# Refining an antibody against a four-helix bundle protein

The target is a four-helix bundle protein from a Gemmatimonadaceae bacterium.

Target sequence: MADFKKLLVWQKAHATALDAHRIGGRIRGANHSTLRHQIIKSAMSVPANIVEGSGHQSAREFSRFLRMALNSTTELEYQILTAKDLRVLPESGSLTLLSQIIEVRKMIYGLMRYLSSRAAAGEKPENPRATRLN

Starting antibody Fv, with VH and VL each numbered sequentially: VH: EVQLVESGGGLVQPGGSLRLSCAASGFTVGSYEMNWVRQAPGKGLEWVANIMGGGGNTYYVDSVRGRFTISRDNAKNSLYLQMNSLRAEDTAVYYCARLAIIDDDYATYAIAYWGQGTLVTVSS VL: DIQMTQSPSTLSASVGDRVTITCRASQSVFNNLAWYQQKPRKAPKLLIYKADKLQSGVPSRFSGSGSGTEFTLTISSLQPDDFATYYCQQNFMLPFTFGGGTKVEIK

Co-folded model of the target and the binder:
């Protein structure tokens, strides 16, 4: 799987994971060490599952690993929200990271929907509305 | 309104250096993937480099790796391309560009925002 | 790197003509393909994204189709404003890569 580093979805997920690791490392206190470790673990799981899925030949297996990556984005989102609500992360950094997580989730979801539409052969997938993001 | 304005182009000898700048307005440059795309006179478009939002991971096309450095300054809301060891084949118009998410339901990437470009000429 | 092969390189057409431009990727890019229009000394303008979605403000005479490795841009009835160069571009893998361009000229 030598080409995973060229995948845009992996590049975005990797950048998000590095940011989550950096921000999560700022969580101080022994009573928060579990949350810090959970953030780092969830963050790394996103790109790791993309890498694992990209090594498979079948769209079905790729989609299965993309779903695991998707689930990890939900775990990470929860954990960052929890850290924000506990006031152990600054609000601006937390909101920026949440925006990155949502971006990655949308990329994974879009790829999964594309793979699902190919599996349904002869049926056109739902066409997402075009929206400008500024 | 999103605007991108490039500057710093000019004539330079082979082996020389130039620093291109791109002033962004209407958005925070550090929150988005920013790109440089170039076009040699009379030729097609070539993607050159990007810098990711957040922590700022960078990637380069092989022909410029090791010679060009993309960077940004969030305080000045600006993107830069430091070009060293310039070669004749680097002669091109250089565009500053922002990659965008276009679809509300899931992310789809295209380069929707382009500057007007700045000409770099590498000639003996 | 994913090579994008665009054809034809030059096309002569008259106002009102149906114009078809093709783009082939050296490996699947799924539906991660964009089409751009560029006029002399101007920056490219996004026309089509995700292979077949029309960008806001682009006339409905433009349409895109295809997936995987084969893609088509169609102009149903060529207008004077449409004489330009057109590029396809994949955004599935880095480096992003463009087709060689198709210059649409007045016959």
């Amino acid at each position: 799987m030598a080409d995973f580093k060229k995948l845009l979805v992996w590049q975005k997920a990797h950048a998000t994971a590095l940011d989550a690791h950096r921000i999560g490392g700022r969580i101080r206190g022994a009573n928060h060490s579990t949350l810090r470790h959970q953030i780092i673990k969830s963050a790394m799981s996103v790109p790791a599952n993309i890498v694992e899925g990209s090594g498979h030949q079948s769209a079905r297996e790729f989609s299965r690993f993309l779903r695991m990556a998707l689930n990890s984005t939900t775990e990470l989102e929860y954990q960052i929200l929890t850290a924000k609500d506990l006031r152990v992360l600054p609000e601006s950094g937390s909101l920026t990271l949440l925006s990155q997580i949502i971006e990655v989730r949308k990329m994974i979801y879009g790829l999964m929907r594309y793979l699902s539409s190919r599996a349904a052969a002869g049926e056109k997938p739902e066409n997402p509305r075009a929206t400008r993001l500024n | 309104e999103v605007q991108l304005v490039e500057s710093g182009g000019g004539l330079v000898q082979p082996g020389g250096s130039l620093r291109l700048s791109c002033a962004a307005s209407g958005f925070t440059v550090g929150s988005y993937e920013m790109n440089w795309v170039r076009q040699a006179p009379g030729k097609g478009l070539e993607w050159v480099a990007n810098i990711m939002g957040g922590g700022g991971n960078t990637y380069y096309v092989d022909s410029v790796r090791g010679r060009f450095t993309i960077s940004r300054d969030n305080a000045k809301n600006s993107l830069y391309l430091q070009m060293n060891s310039l070669r004749a084949e680097d002669t091109a118009v250089y565009y500053c560009a922002r990659l965008a998410i276009i679809d509300d339901d899931y992310a789809t990437y295209a380069i929707a925002y382009w500057g007007q470009g700045t000409l770099v000429t590498v000639s003996s | 790197d994913i090579q994008m092969t665009q054809s034809p390189s030059t096309l002569s057409a008259s106002v009102g003509d149906r114009v078809t431009i093709t783009c082939r990727a050296s490996q699947s890019v799924f539906n991660n393909l964009a089409w751009y229009q560029q006029k002399p000394r101007k920056a490219p303008k996004l026309l089509i994204y995700k292979a077949d979605k029309l960008q806001s403000g682009v006339p409905s005479r433009f349409s895109g189709s295809g997936s995987g490795t084969e893609f088509t841009l169609t102009i149903s009835s060529l207008q004077p404003d449409d004489f330009a160069t057109y590029y396809c571009q994949q955004n599935f893998m880095l480096p992003f890569t463009f087709g060689g361009g198709t210059k649409v000229e007045i016959k």

All structures and effects described here are computed predictions rather than measurements, and real binding may differ.

## L to I at VL position 94

What is swapping L for I at VL position 94 likely to do to binding? Likely diminish it.

In CDR-L3, L94 makes a backbone hydrogen bond with target K6 and rests against target Q11. Isoleucine keeps both and adds packing on K6, while the pose shifts and VL S28 and F30 reach target E126. These extra contacts do not explain the loss, and leucine stays.

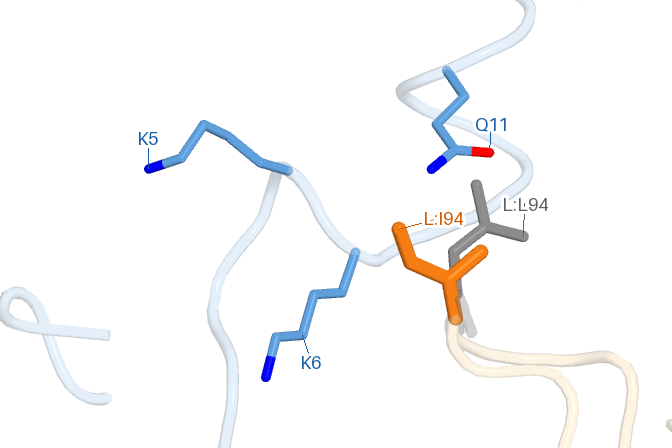
L to I at VL position 94 beside target K5, K6 and Q11, with the old side chain gray, the new one orange and target residues blue. Here and below, any dashes link polar atoms that lie close in one sampled model; the description keeps to bonds found in a majority of the models.

## M to N at VH position 52

Does M to N at VH position 52 impair binding? Yes, severely, according to the prediction.

M52, in CDR-H2, lies against Q11, K12 and A15 on a target helix. With asparagine, the antibody cannot be placed reliably. A short polar side chain probably cannot cover the surface that long, flexible methionine does, so M52 remains.

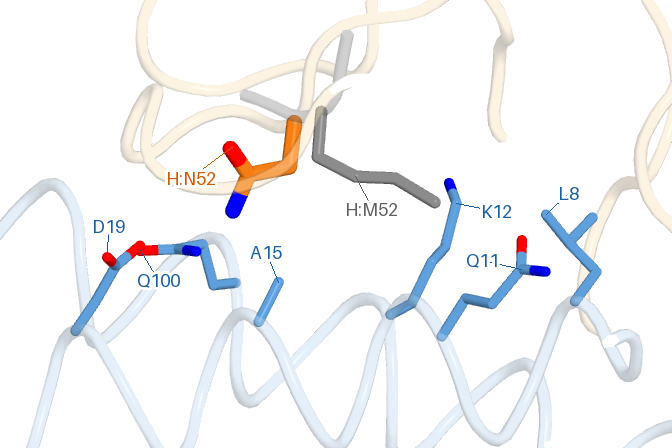
M to N at VH position 52, with target L8, Q11, K12, A15, D19 and Q100.

## D to T at VH position 105

Would you expect D to T at VH position 105 to destabilise the complex? No, stability likely stays about the same.

This CDR-H3 residue only grazes target K106, before and after, although the pose shifts. Its negative charge seems to contribute little. The working design keeps aspartate.

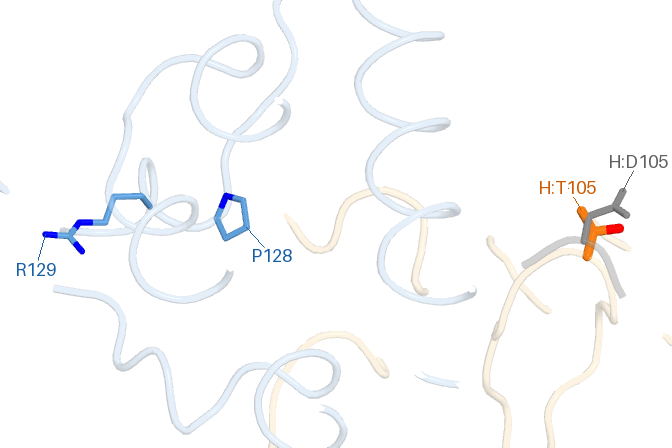
D to T at VH position 105, with target P128 and R129.

## N to D at VH position 57

Would a variant with N to D at VH position 57 outcompete the working design? No, it would plausibly lose by a wide margin.

N57, in CDR-H2, only brushes target H14, A15 and L18, yet aspartate leaves the binding arrangement uncertain. Those light contacts hardly explain such a drop. A negative charge may be costly beside this partly nonpolar patch, near target D19. Asparagine stays.

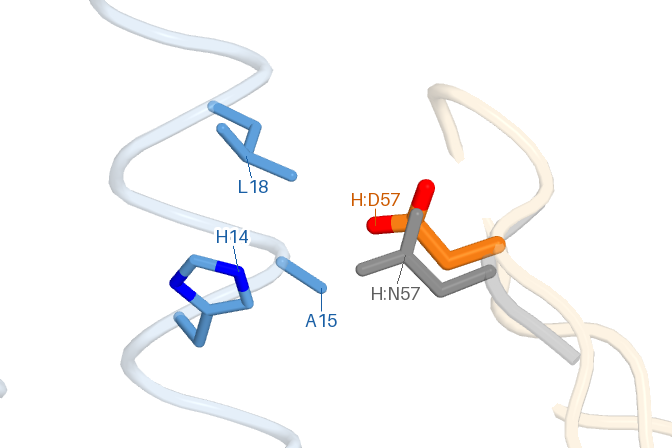
N to D at VH position 57, with target H14, A15 and L18.

## A to T at VH position 107

What is A to T at VH position 107 likely to do to binding? Likely diminish it greatly.

The alanine, in CDR-H3, sits against target K106 and M107. Threonine yields no dependable model of the complex, suggesting too little room for a branched side chain against this helix. Alanine is retained.

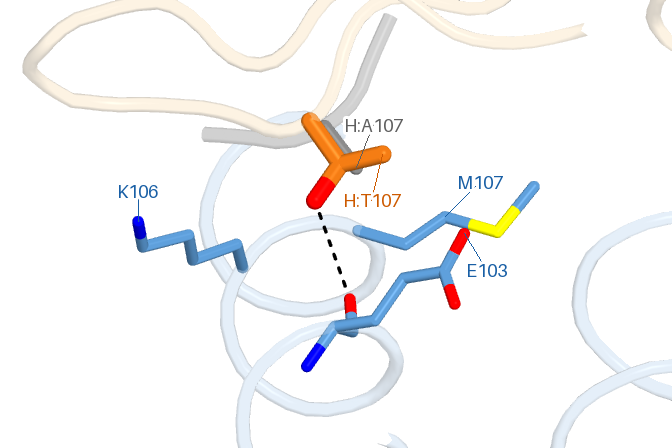
A to T at VH position 107, with target E103, K106 and M107.

## L to S at VL position 94

Does L to S at VL position 94 impair binding? No, it is predicted to improve it.

Serine preserves the backbone bond to target K6. Where leucine merely packed on target Q11, serine hydrogen-bonds to it and also to the K6 backbone. The pose shifts, bringing VH E33 against target K12, VH Y59 against target W10 and VL F30 against target P128. A small hydroxyl appears to suit these polar partners, and S94 enters the working design.

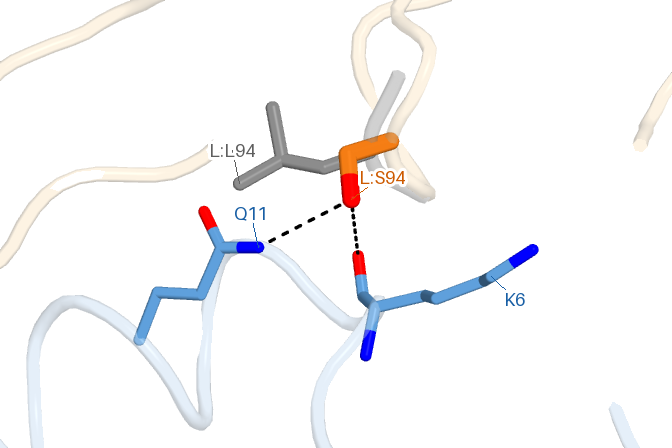
L to S at VL position 94, with target K6 and Q11.

## A to R at VH position 107

Would you expect A to R at VH position 107 to destabilise the complex? Yes, it is likely destabilised, and badly.

Arginine still touches target K106 and reaches target E103, but gives up alanine's contact with target M107. VH I101 also loses its packing on E103. As with threonine, size is the probable trouble, despite the opposite charge nearby. Alanine stays.

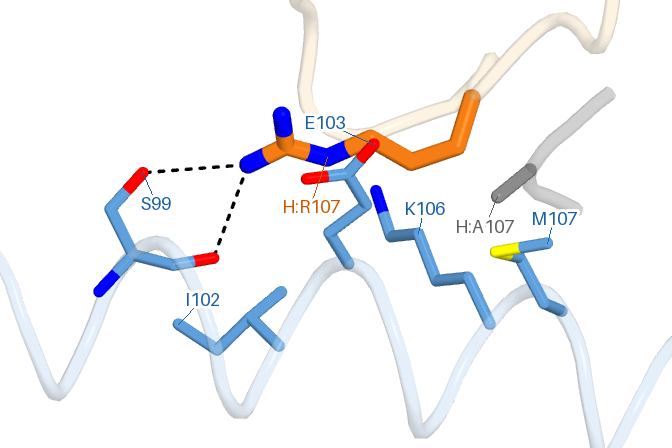
A to R at VH position 107, with target S99, I102, E103, K106 and M107.

## S to Y at VL position 94

Would a variant with S to Y at VL position 94 outcompete the working design? No, plausibly it would lose.

Tyrosine retains the backbone bond and packs on target K6, L8 and Q11, but serine's side-chain hydrogen bonds disappear. VH E33, M52 and Y59 also lose packing on target K12, A15 and W10, respectively. The bulky ring may keep VH from settling closely, so serine remains.

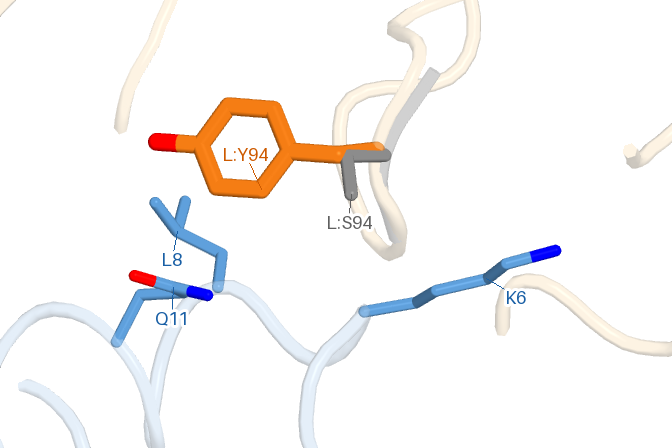
S to Y at VL position 94, with target K6, L8 and Q11.

## G to L at VH position 54

What is G to L at VH position 54 likely to do to binding? Likely enhance it.

Glycine in this CDR-H2 position scarcely meets target D19 and Q100. Leucine packs on target D19 and T96, and its backbone hydrogen-bonds to D19. VH N57 also settles onto target A15. The new side chain seems to fill unused space between target helices, and L54 joins S94 in the working design.

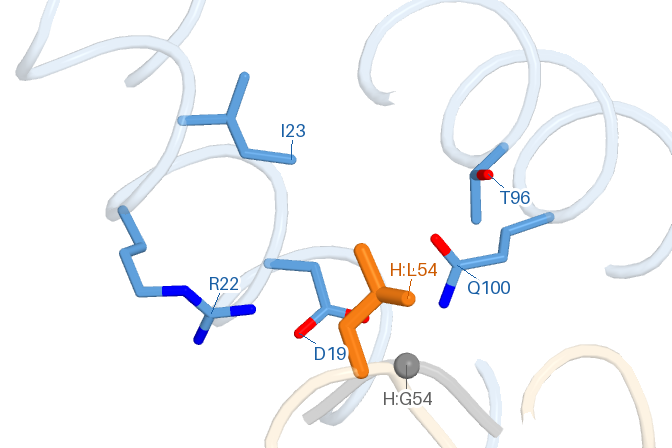
G to L at VH position 54, with target D19, R22, I23, T96 and Q100.

## I to V at VH position 101

Does I to V at VH position 101 impair binding? No, predicted binding is left about intact.

In the current model, this CDR-H3 isoleucine has no consistent target contact, whereas valine packs on target E103. The contact brings no clear benefit, suggesting that either branched hydrophobic residue serves. Isoleucine is kept.

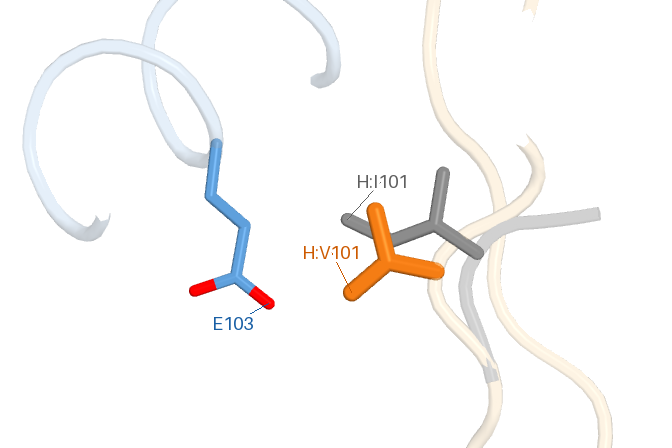
I to V at VH position 101, with target E103.

## G to S at VH position 55

Would you expect G to S at VH position 55 to destabilise the complex? No, stability is likely much the same.

The backbone at this CDR-H2 position hydrogen-bonds to target D19. Serine keeps that bond and adds one through its side chain, but VL N31 and S67 lose contact with target Y114. Gain and loss may cancel, and glycine stays.

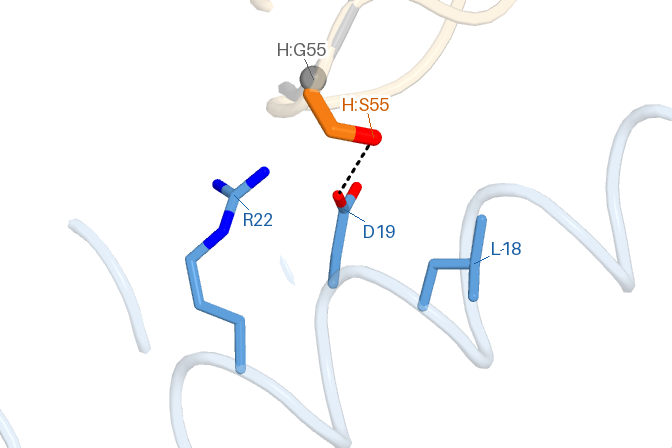
G to S at VH position 55, with target L18, D19 and R22.

## F to Y at VL position 30

Would a variant with F to Y at VL position 30 outcompete the working design? Plausibly not; they look evenly matched.

F30, in CDR-L1, nestles against target F62, L111, Y114 and L115. Tyrosine loses F62 but holds the rest. Either aromatic ring appears to cover this hydrophobic patch adequately, and phenylalanine remains.

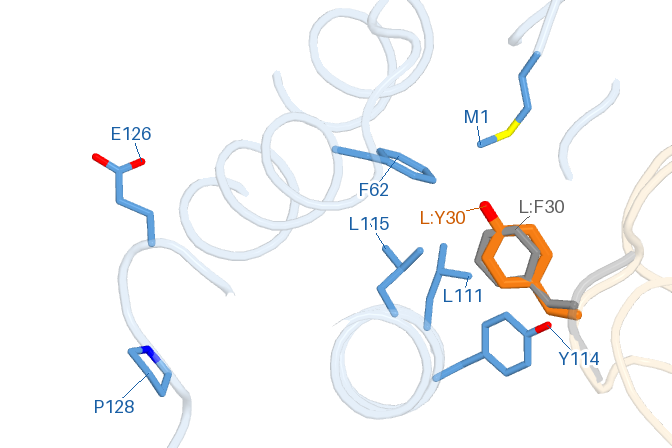
F to Y at VL position 30, with target M1, F62, L111, Y114, L115, E126 and P128.

## N to G at VL position 31

What is N to G at VL position 31 likely to do to binding? Likely very little.

N31, in CDR-L1, leans on target Y114. Glycine hardly reaches it, and VL framework residue S67 loses its own contact with that ring. These contacts seem dispensable, but without a gain the working design keeps asparagine.

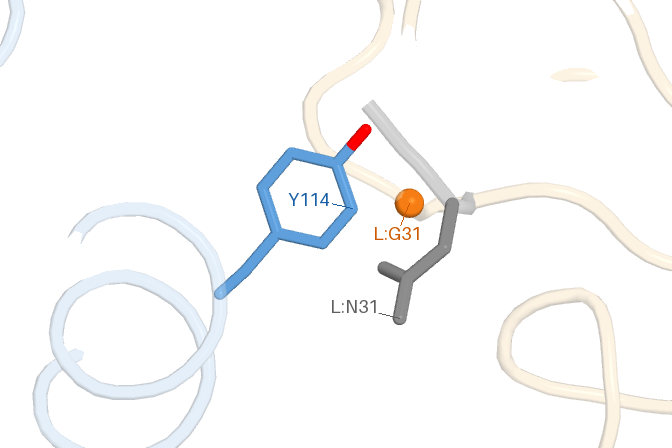
N to G at VL position 31, with target Y114.

## G to A at VH position 55

Does G to A at VH position 55 impair binding? No, binding is expected to hold about steady.

Alanine keeps the backbone bond to target D19 and adds no contact. Together with the serine result, this suggests that the backbone does the work and small side chains are tolerated. Glycine is retained.

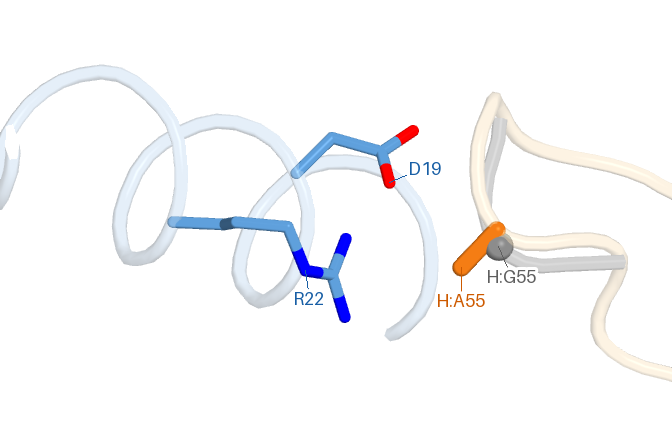
G to A at VH position 55, with target D19 and R22.

## F to L at VL position 92

Would you expect F to L at VL position 92 to destabilise the complex? No, the complex is likely stabilised.

In CDR-L3, both residues pack on target L7, a loop residue, and make a backbone hydrogen bond with target L8. The unchanged contacts do not explain the gain, though the smaller, more flexible leucine may fit more comfortably. L92 is carried forward.

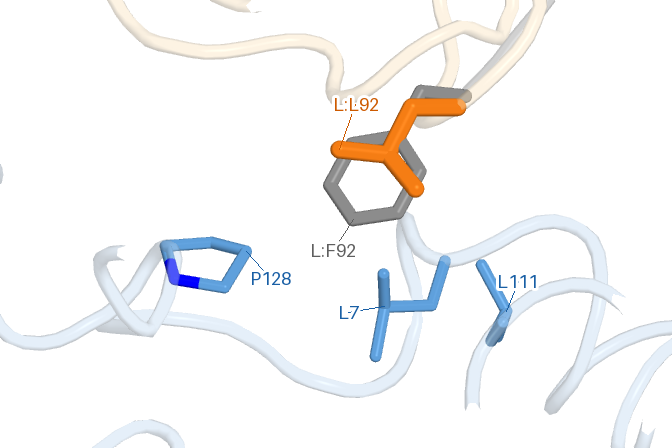
F to L at VL position 92, with target L7, L111 and P128.

## The resulting design

The best design combines G to L at VH position 54, F to L at VL position 92 and L to S at VL position 94. It is predicted to bind far better than the starting antibody, with a confidently modelled interface.

Final sequence: VH: EVQLVESGGGLVQPGGSLRLSCAASGFTVGSYEMNWVRQAPGKGLEWVANIMGLGGNTYYVDSVRGRFTISRDNAKNSLYLQMNSLRAEDTAVYYCARLAIIDDDYATYAIAYWGQGTLVTVSS VL: DIQMTQSPSTLSASVGDRVTITCRASQSVFNNLAWYQQKPRKAPKLLIYKADKLQSGVPSRFSGSGSGTEFTLTISSLQPDDFATYYCQQNLMSPFTFGGGTKVEIK

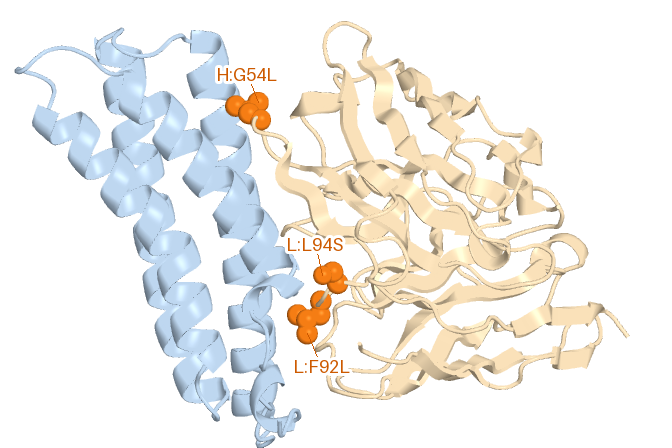
The whole final complex, with the target pale blue, the binder pale orange and side chains that differ from the start as orange spheres.

## What this target wants from a binder

The predictions favor a CDR-L3 that hydrogen-bonds to the backbone of target K6 and L8, with leucine at VL 92 and a small, polar serine at VL 94 to engage target Q11. An aromatic ring at VL 30 suits the hydrophobic patch around target L111, Y114 and L115.

In VH, they favor methionine at 52 against target Q11, K12 and A15, leucine at 54 against target D19 and T96, and a compact alanine at 107 against target K106 and M107. Neutral asparagine is preferred to aspartate at 57, while the backbone at 55 bonds to target D19 with glycine, alanine or serine.

The modelled interface also includes salt bridges from VH E33 to target K12 and from VL D1 to target K6. VH Y109 packs on target L8, K12, E103 and M107 and hydrogen-bonds to E103. These binder positions were never varied, so their importance is inferred from contacts alone.

The predictions argue most strongly against enlarging VH 107, putting a short polar residue at VH 52 or adding negative charge at VH 57, and also against bulky side chains at VL 94. The swaps tried at VH 101, VH 105 and VL 31 make little predicted difference.